Scientist: An arginine sits on a short helix, beside strands rich in isoleucine, at this site on the WYL domain-containing protein from Pirellula sp. SH-Sr6A.

The target sequence is: MELNGGKGRAMNAKEMVAINRAMQNPDDLVVQLQYIDKAGIITERVISPIRWLGGQSLLALCLCRETPRRFELARCSQIRLVRADDVLMPVPIRTIESATSLEPCLT

The starting nanobody is: EVQLVESGGGLVQPGGSLRLSCAASGGTLGNNAVGWFRQAPGKEREFVAAIILRNNHRAYADSVKGRFTISADNSKNTAYLQMNSLKPEDTAVYYCAKYSRGRPADWGQGTLVTVSS

The predicted pose of the binder on its target:
Amino acid sequence: MELNGGKGRAMNAKEMVAINRAMQNPDDLVVQLQYIDKAGIITERVISPIRWLGGQSLLALCLCRETPRRFELARCSQIRLVRADDVLMPVPIRTIESATSLEPCLT
Amino acid sequence: EVQLVESGGGLVQPGGSLRLSCAASGGTLGNNAVGWFRQAPGKEREFVAAIILRNNHRAYADSVKGRFTISADNSKNTAYLQMNSLKPEDTAVYYCAKYSRGRPADWGQGTLVTVSS
């Protein structure tokens, strides 16, 4: 679906389906995505969608921090539906090899 | 270590356009991200635009959406910022940066953009 009138990327139908499925199945399915925040910091996020906020935003629980946050859809990419069991295990994606944090969420 | 050199800054009237270039040497831009940031006198440096080269995902600060376009040409090892409909509040030193671990890391020296009537 076209969610961006030329100001960035548009969310496609597969991405919308993935988000809706995770929203409908919050215990089993989550969404993994890349996010560019307002300061320009790029992180990988694992989120549990809660509800759409109009046509351009999503309210979701960021699983690394376990707090609800607004995600602007134009700042999301690489949206993937994944099983909750597959992404809740410690994964040192953005940590130094000896880092104490194993989660992909950097903020 | 990658070295970045910005160019294309200058003086322009409101409503005008400029194209900034960020040429990399001593390494490649690769599949990482490149961003543009700006710092106006007396203000903190702020995010303008970024492109993730692996998937061509582009993001912009709200203040420049619809007016600025970030792009990259990997064959020329160069990123660009096309700035249209320029306003006096766009006056700043513009910096490009190559990202490392999701954050800007290797910075250019900056190029001055002045938008004045």
């Amino acid at each position: 679906m076209e969610l961006n009138g030329g100001k960035g990327r548009a969310m496609n139908a597969k991405e919308m389906v993935a988000i809706n499925r995770a929203m409908q199945n919050p215990d089993d399915l989550v969404v993994q995505l890349q996010y560019i925040d307002k300061a320009g910091i790029i992180t990988e996020r694992v989120i549990s969608p809660i509800r759409w906020l109009g046509g351009q935003s999503l309210l979701a629980l960021c699983l690394c921090r376990e707090t609800p946050r607004r995600f602007e859809l134009a700042r999301c990419s690489q949206i993937r539906l994944v099983r909750a069991d597959d992404v809740l295990m410690p994964v040192p994606i953005r940590t130094i090899e000896s880092a104490t944090s194993l989660e992909p969420c950097l903020t | 270590e990658v070295q970045l050199v910005e160019s294309g800054g200058g003086l322009v009237q409101p409503g005008g356009s400029l194209r900034l270039s960020c040429a990399a040497s001593g390494g490649t831009l690769g599949n990482n991200a490149v961003g543009w940031f700006r710092q106006a006198p007396g203000k903190e440096r702020e995010f303008v635009a970024a492109i993730i080269l692996r998937n061509n995902h582009r993001a912009y600060a709200d203040s420049v959406k619809g007016r600025f376009t970030i792009s990259a040409d990997n064959s020329k090892n160069t990123a660009y910022l096309q700035m249209n409909s320029l306003k006096p509040e766009d006056t700043a030193v513009y910096y490009c940066a190559k990202y490392s671990r999701g954050r800007p890391a290797d910075w250019g020296q900056g190029t001055l953009v002045t938008v004045s009537s």

Numbering runs sequentially along each chain, and every change is to the nanobody. How is it placed?

Colleague: CDR2 lies against target Ile36 and the stretch around that arginine, Arg75, while CDR3 meets target Gly40 to Ile42. All structures and outcomes here are computed predictions, and real binding may differ.

Scientist: Take Ile52Thr + Asn55Met in CDR2. Ile52 rests on target Ile36 and Ile42, and Asn55 grazes target Gln34, Ser77 and Gln78.

Colleague: Predicted affinity decreases, and no reliable pose emerges. Threonine may cover the two isoleucines poorly, though either change could be responsible.

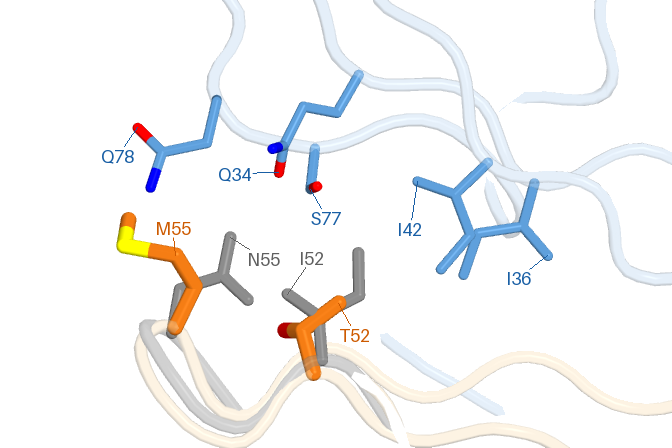
Ile52Thr + Asn55Met overlaid near target Ile36, Ile42 and Gln78, with old side chains gray, new ones orange and target residues blue. Throughout, dashed lines are the polar contacts of just the one model drawn; some don't hold up in repeat predictions, and the text doesn't count them.

Scientist: What about His57Phe + Arg101Leu? His57 in CDR2 contacts target Ile36, Arg75, Cys76 and Ser77, hydrogen bonding to Ser77 and the Ala74 backbone. Arg101 in CDR3 brushes target Arg94.

Colleague: The pair is expected to help and becomes the current lead. Phe57 loses the hydrogen bonds but keeps the packing and adds target Arg9, while framework Phe47 reaches target Lys38. Leu101 has no lasting partner. A nonpolar ring may suit this spot, although its effect isn't isolated.

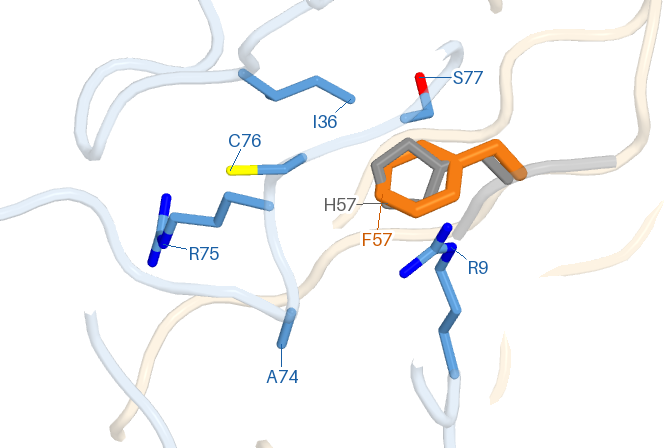
His57Phe among target Arg9, Ile36 and Ala74 to Ser77.

Scientist: From there, Asn55Thr + Leu101Arg? Asn55 skims target Ser77 and Gln78, and Leu101 has no regular contact.

Colleague: This is predicted to bind more tightly, so it becomes the current lead. Thr55 settles against target Gln78, plausibly helped by its compact, branched shape. The restored Arg101 finds no steady partner, but could contribute indirectly.

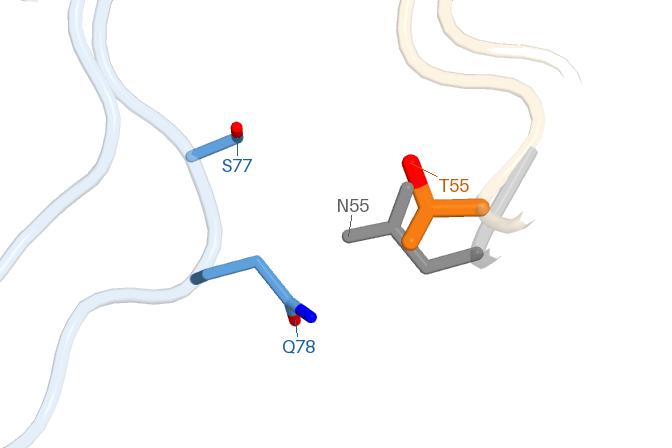
Asn55Thr beside target Ser77 and Gln78.

Scientist: And Phe57Gly + Ala59Phe? Phe57 touches target Arg9, Ile36 and Arg75 to Ser77, and Ala59, also in CDR2, touches Ile36.

Colleague: Predicted affinity decreases sharply, with no dependable placement. Glycine probably leaves a gap, and a ring at 59 may crowd the target.

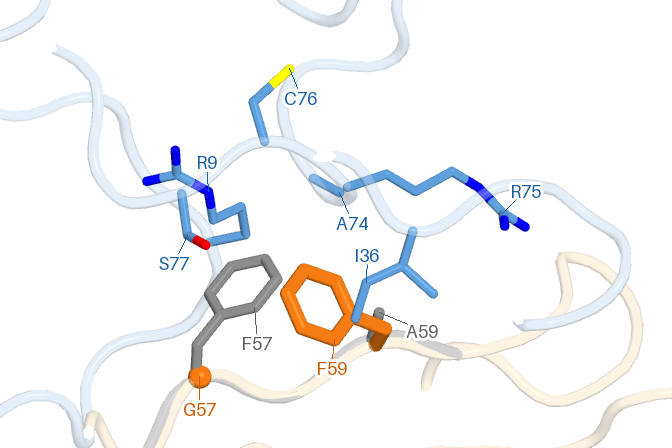
Phe57Gly + Ala59Phe overlaid near target Ile36 and Arg75.

Scientist: How does Thr55Ser + Phe57Tyr fare? Thr55 leans on target Gln78, and Phe57 lies between target Ile36 and Arg75.

Colleague: It is expected to hurt badly, and the pose becomes uncertain. One position loses a methyl and the other gains a hydroxyl, and this round can't separate them.

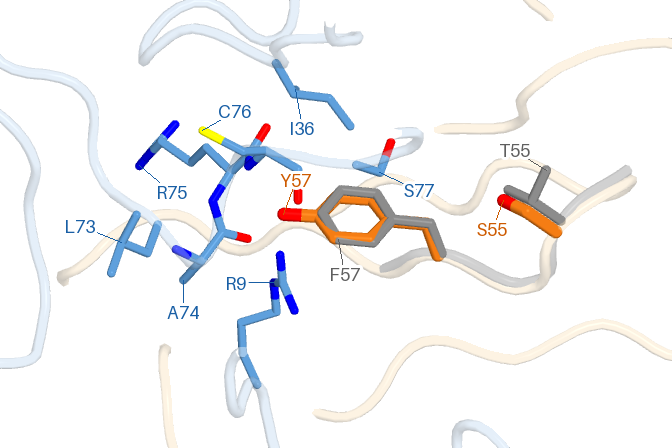
Thr55Ser + Phe57Tyr overlaid near target Ile36, Arg75 and Ser77.

Scientist: Consider Ala33Val + Tyr99Leu. Ala33 in CDR1 grazes target Ile42. Tyr99 in CDR3 covers target Gly40 and Ile42 and hydrogen bonds to the Gly40 backbone.

Colleague: That is expected to reduce affinity greatly, leaving no trustworthy pose. Leucine cannot make that hydrogen bond, though the bulkier valine may also matter.

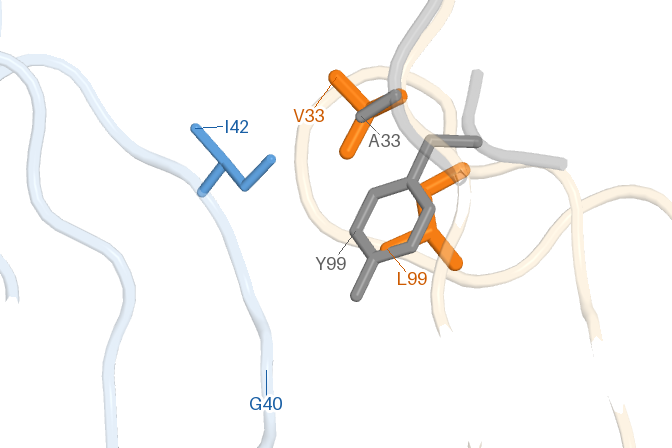
Ala33Val + Tyr99Leu overlaid near target Gly40 and Ile42.

Scientist: Suppose Tyr99His alone replaces that ring against target Gly40 and Ile42?

Colleague: The variant is predicted to bind far more weakly and has no clear placement. Histidine can donate a hydrogen bond, but is probably too short to stand in for tyrosine.

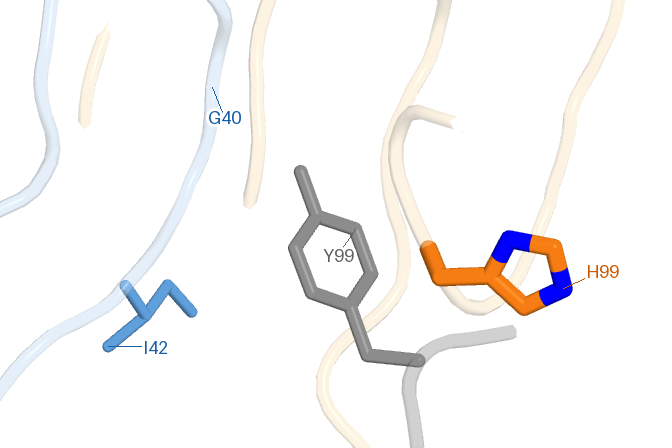
Tyr99His overlaid near target Gly40 and Ile42.

Scientist: What does Phe57Leu do, where the ring spans target Arg9, Ile36 and Arg75 to Ser77?

Colleague: Predicted affinity decreases steeply. Leu57 keeps the other contacts but loses target Arg75. Framework Asp62 also loses its salt bridge to Arg75 and sits near the like-charged target Glu72. The flat ring may help hold that arginine in place.

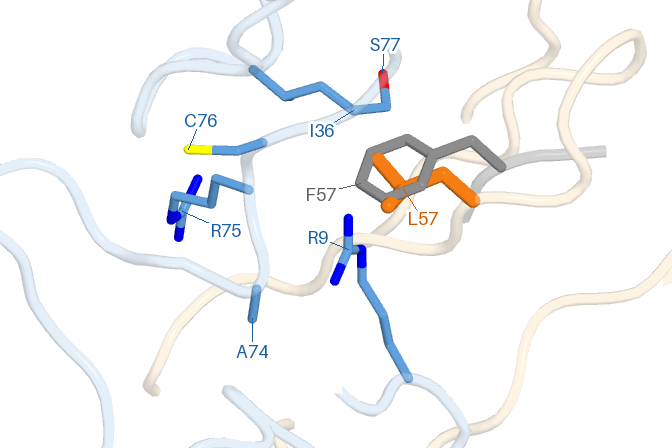
Phe57Leu among target Arg9, Ile36 and Arg75.

Scientist: In CDR3, Gly102Leu + Pro104Arg? Gly102 shares a backbone hydrogen bond with target Ile42, and Pro104 lightly touches target Ile41.

Colleague: Together they are expected to hurt severely, and no convincing pose remains. Glycine and proline both have unusual backbone preferences, so replacing them may reshape the loop.

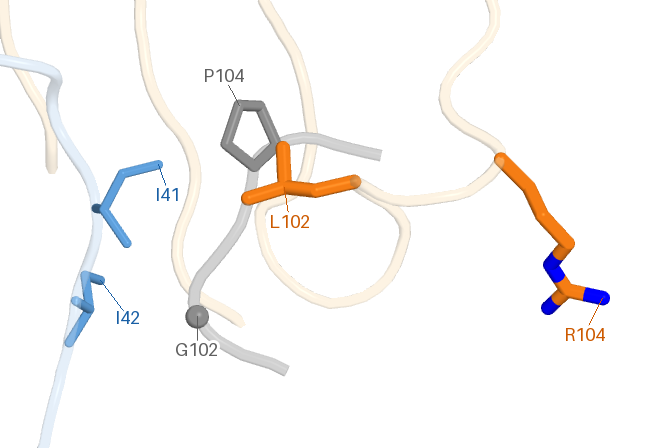
Gly102Leu + Pro104Arg overlaid near target Ile41 and Ile42.

Scientist: What about Phe57Tyr by itself, at the ring contacting target Arg9, Ile36 and Arg75?

Colleague: It is expected to reduce affinity greatly, with the placement in doubt. So the hydroxyl suffices without Thr55Ser, perhaps because it finds no room or no partner.

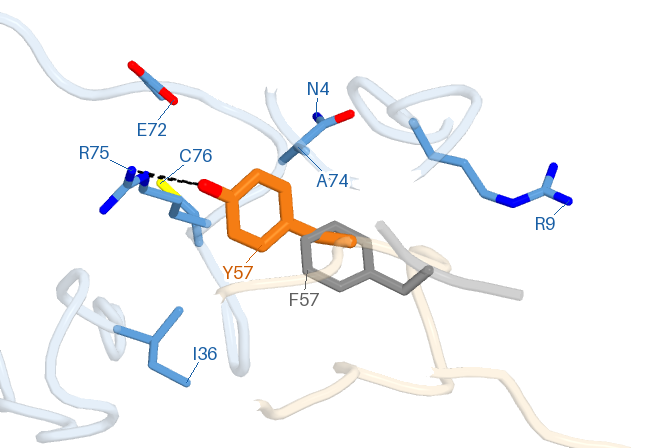
Phe57Tyr near target Arg9, Ile36 and Arg75.

Scientist: And Ile52Tyr + Gly102Ile? Both old residues meet target Ile42, one by packing and one through its backbone, and Ile52 also touches target Ile36.

Colleague: This is predicted to bind much more weakly, without a settled pose. Either larger side chain could crowd the area around Ile42.

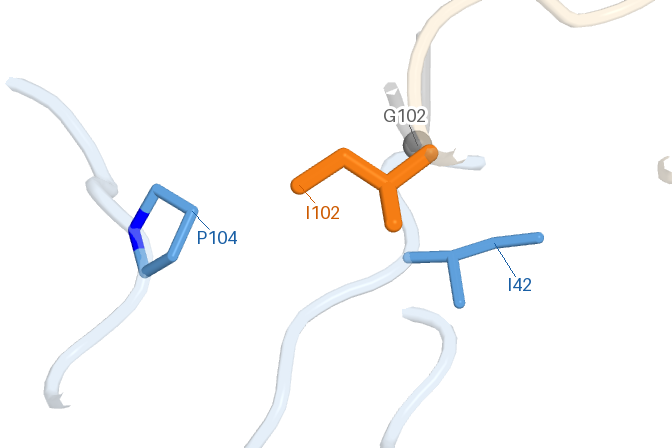
Gly102Ile overlaid near target Ile42 and Pro104.

Scientist: Take Thr55Asn + Tyr99Lys, where Thr55 touches target Gln78 and Tyr99 covers target Gly40 and Ile42.

Colleague: Predicted affinity decreases heavily, and the model can't place the nanobody confidently. Earlier designs hold a pose with Asn55, so I suspect the flexible, charged lysine is a poor substitute for the ring.

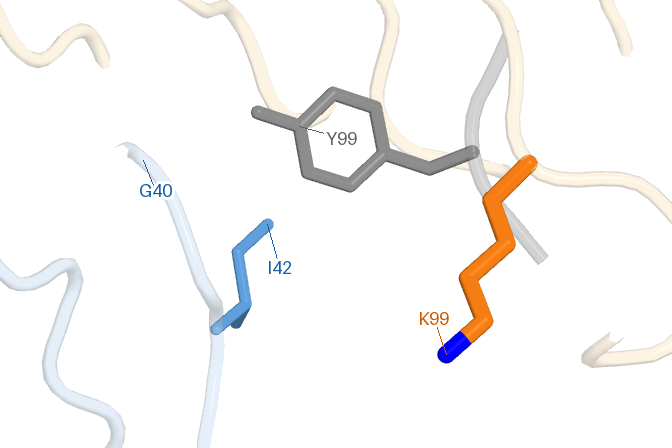
Tyr99Lys overlaid near target Gly40 and Ile42.

Scientist: What of Asn32Asp in CDR1, where Asn32 has no consistent target contact?

Colleague: It is expected to enhance affinity and joins the current lead. Asp32 only brushes target Ser101, so the contacts don't really explain the gain.

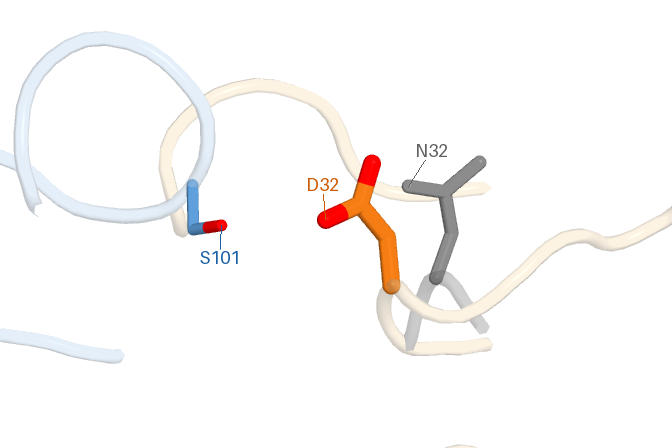
Asn32Asp near target Ser101, with the old binder overlaid on the new pose.

Scientist: And Asn56His in CDR2? Asn56 also lacks a steady partner.

Colleague: Predicted affinity is about unchanged, so the current lead keeps Asn56. Histidine makes no lasting contact either, which probably explains the indifference.

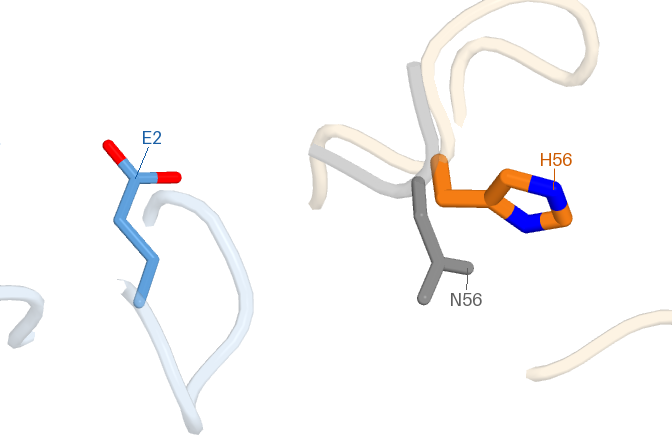
Asn56His near target Glu2.

Scientist: How about Tyr99His + Gly102Ile, at the residues hydrogen bonded to the target backbone at Gly40 and Ile42?

Colleague: The combination is expected to hurt badly and gives no reliable pose. Tyr99His does that alone, so we learn little about the isoleucine.

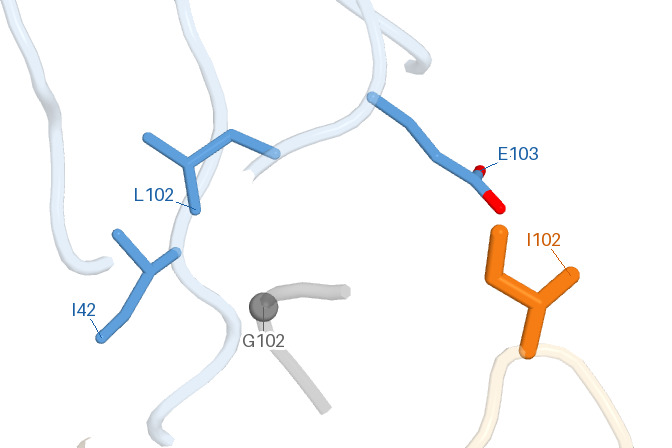
Gly102Ile overlaid near target Ile42, Leu102 and Glu103.

Scientist: Then Gly102Leu alone, at the backbone pairing with target Ile42?

Colleague: It is predicted to bind far more weakly. The new leucine keeps the hydrogen bond and even packs against Ile42, so the contacts don't account for the loss. The loop may need a backbone shape that glycine adopts more easily.

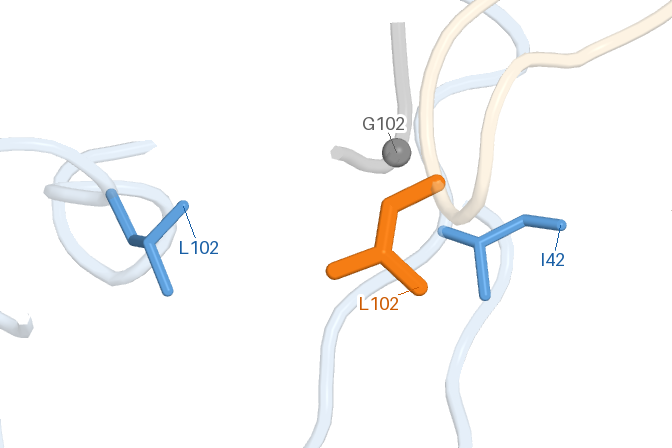
Gly102Leu beside target Ile42 and Leu102.

Scientist: And Phe57Thr + Ala59Val? Both old residues touch target Ile36, with Phe57 also reaching target Arg9 and Arg75 to Ser77.

Colleague: Predicted affinity decreases. Thr57 retains only target Arg9 and Ser77, while Val59 contacts Ile36 and Arg75. Valine may partly make up for the missing ring, but it isn't tested alone.

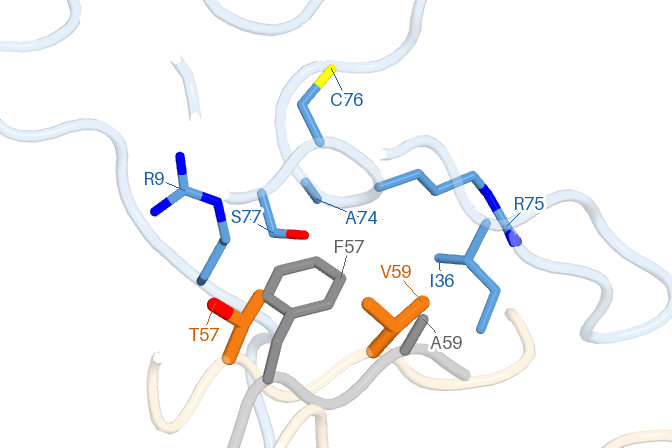
Phe57Thr + Ala59Val near target Arg9, Ile36, Arg75 and Ser77.

Scientist: So which design comes out best?

Colleague: The one carrying Asn32Asp + Asn55Thr + His57Phe. It is predicted to bind much more tightly than the start, with moderate confidence in its interface.

Its sequence is: EVQLVESGGGLVQPGGSLRLSCAASGGTLGNDAVGWFRQAPGKEREFVAAIILRTNFRAYADSVKGRFTISADNSKNTAYLQMNSLKPEDTAVYYCAKYSRGRPADWGQGTLVTVSS

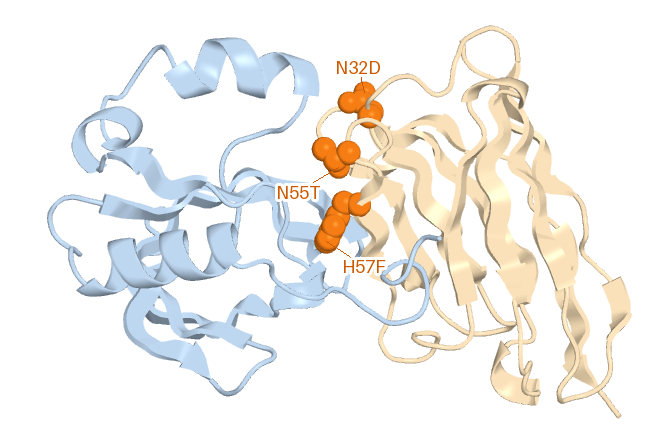
The final complex, with the target pale blue, the nanobody pale orange and side chains that differ from the start as orange spheres.

Scientist: What does this target want from a binder?

Colleague: The predictions favor nonpolar cover for target Ile36 and Ile42, supplied by the nanobody's Ile52, Phe57 and Ala59. Position 57 does best with phenylalanine, beside a target Arg75 that is held by the nanobody's Asp62 and Tyr60 backbone. In CDR3, they favor Tyr99 and Gly102, which hydrogen bond to the target strand's backbone, while the nanobody's Phe47 and Arg103 pack along target Ala39 to Ile41. At the edges, they favor Thr55 against target Gln78, and Asp32 for reasons that remain unclear. They argue against tyrosine or smaller side chains at 57, replacing Tyr99 and adding bulk at 102. Replacing Ile52 also looks risky, though that evidence comes only from paired changes.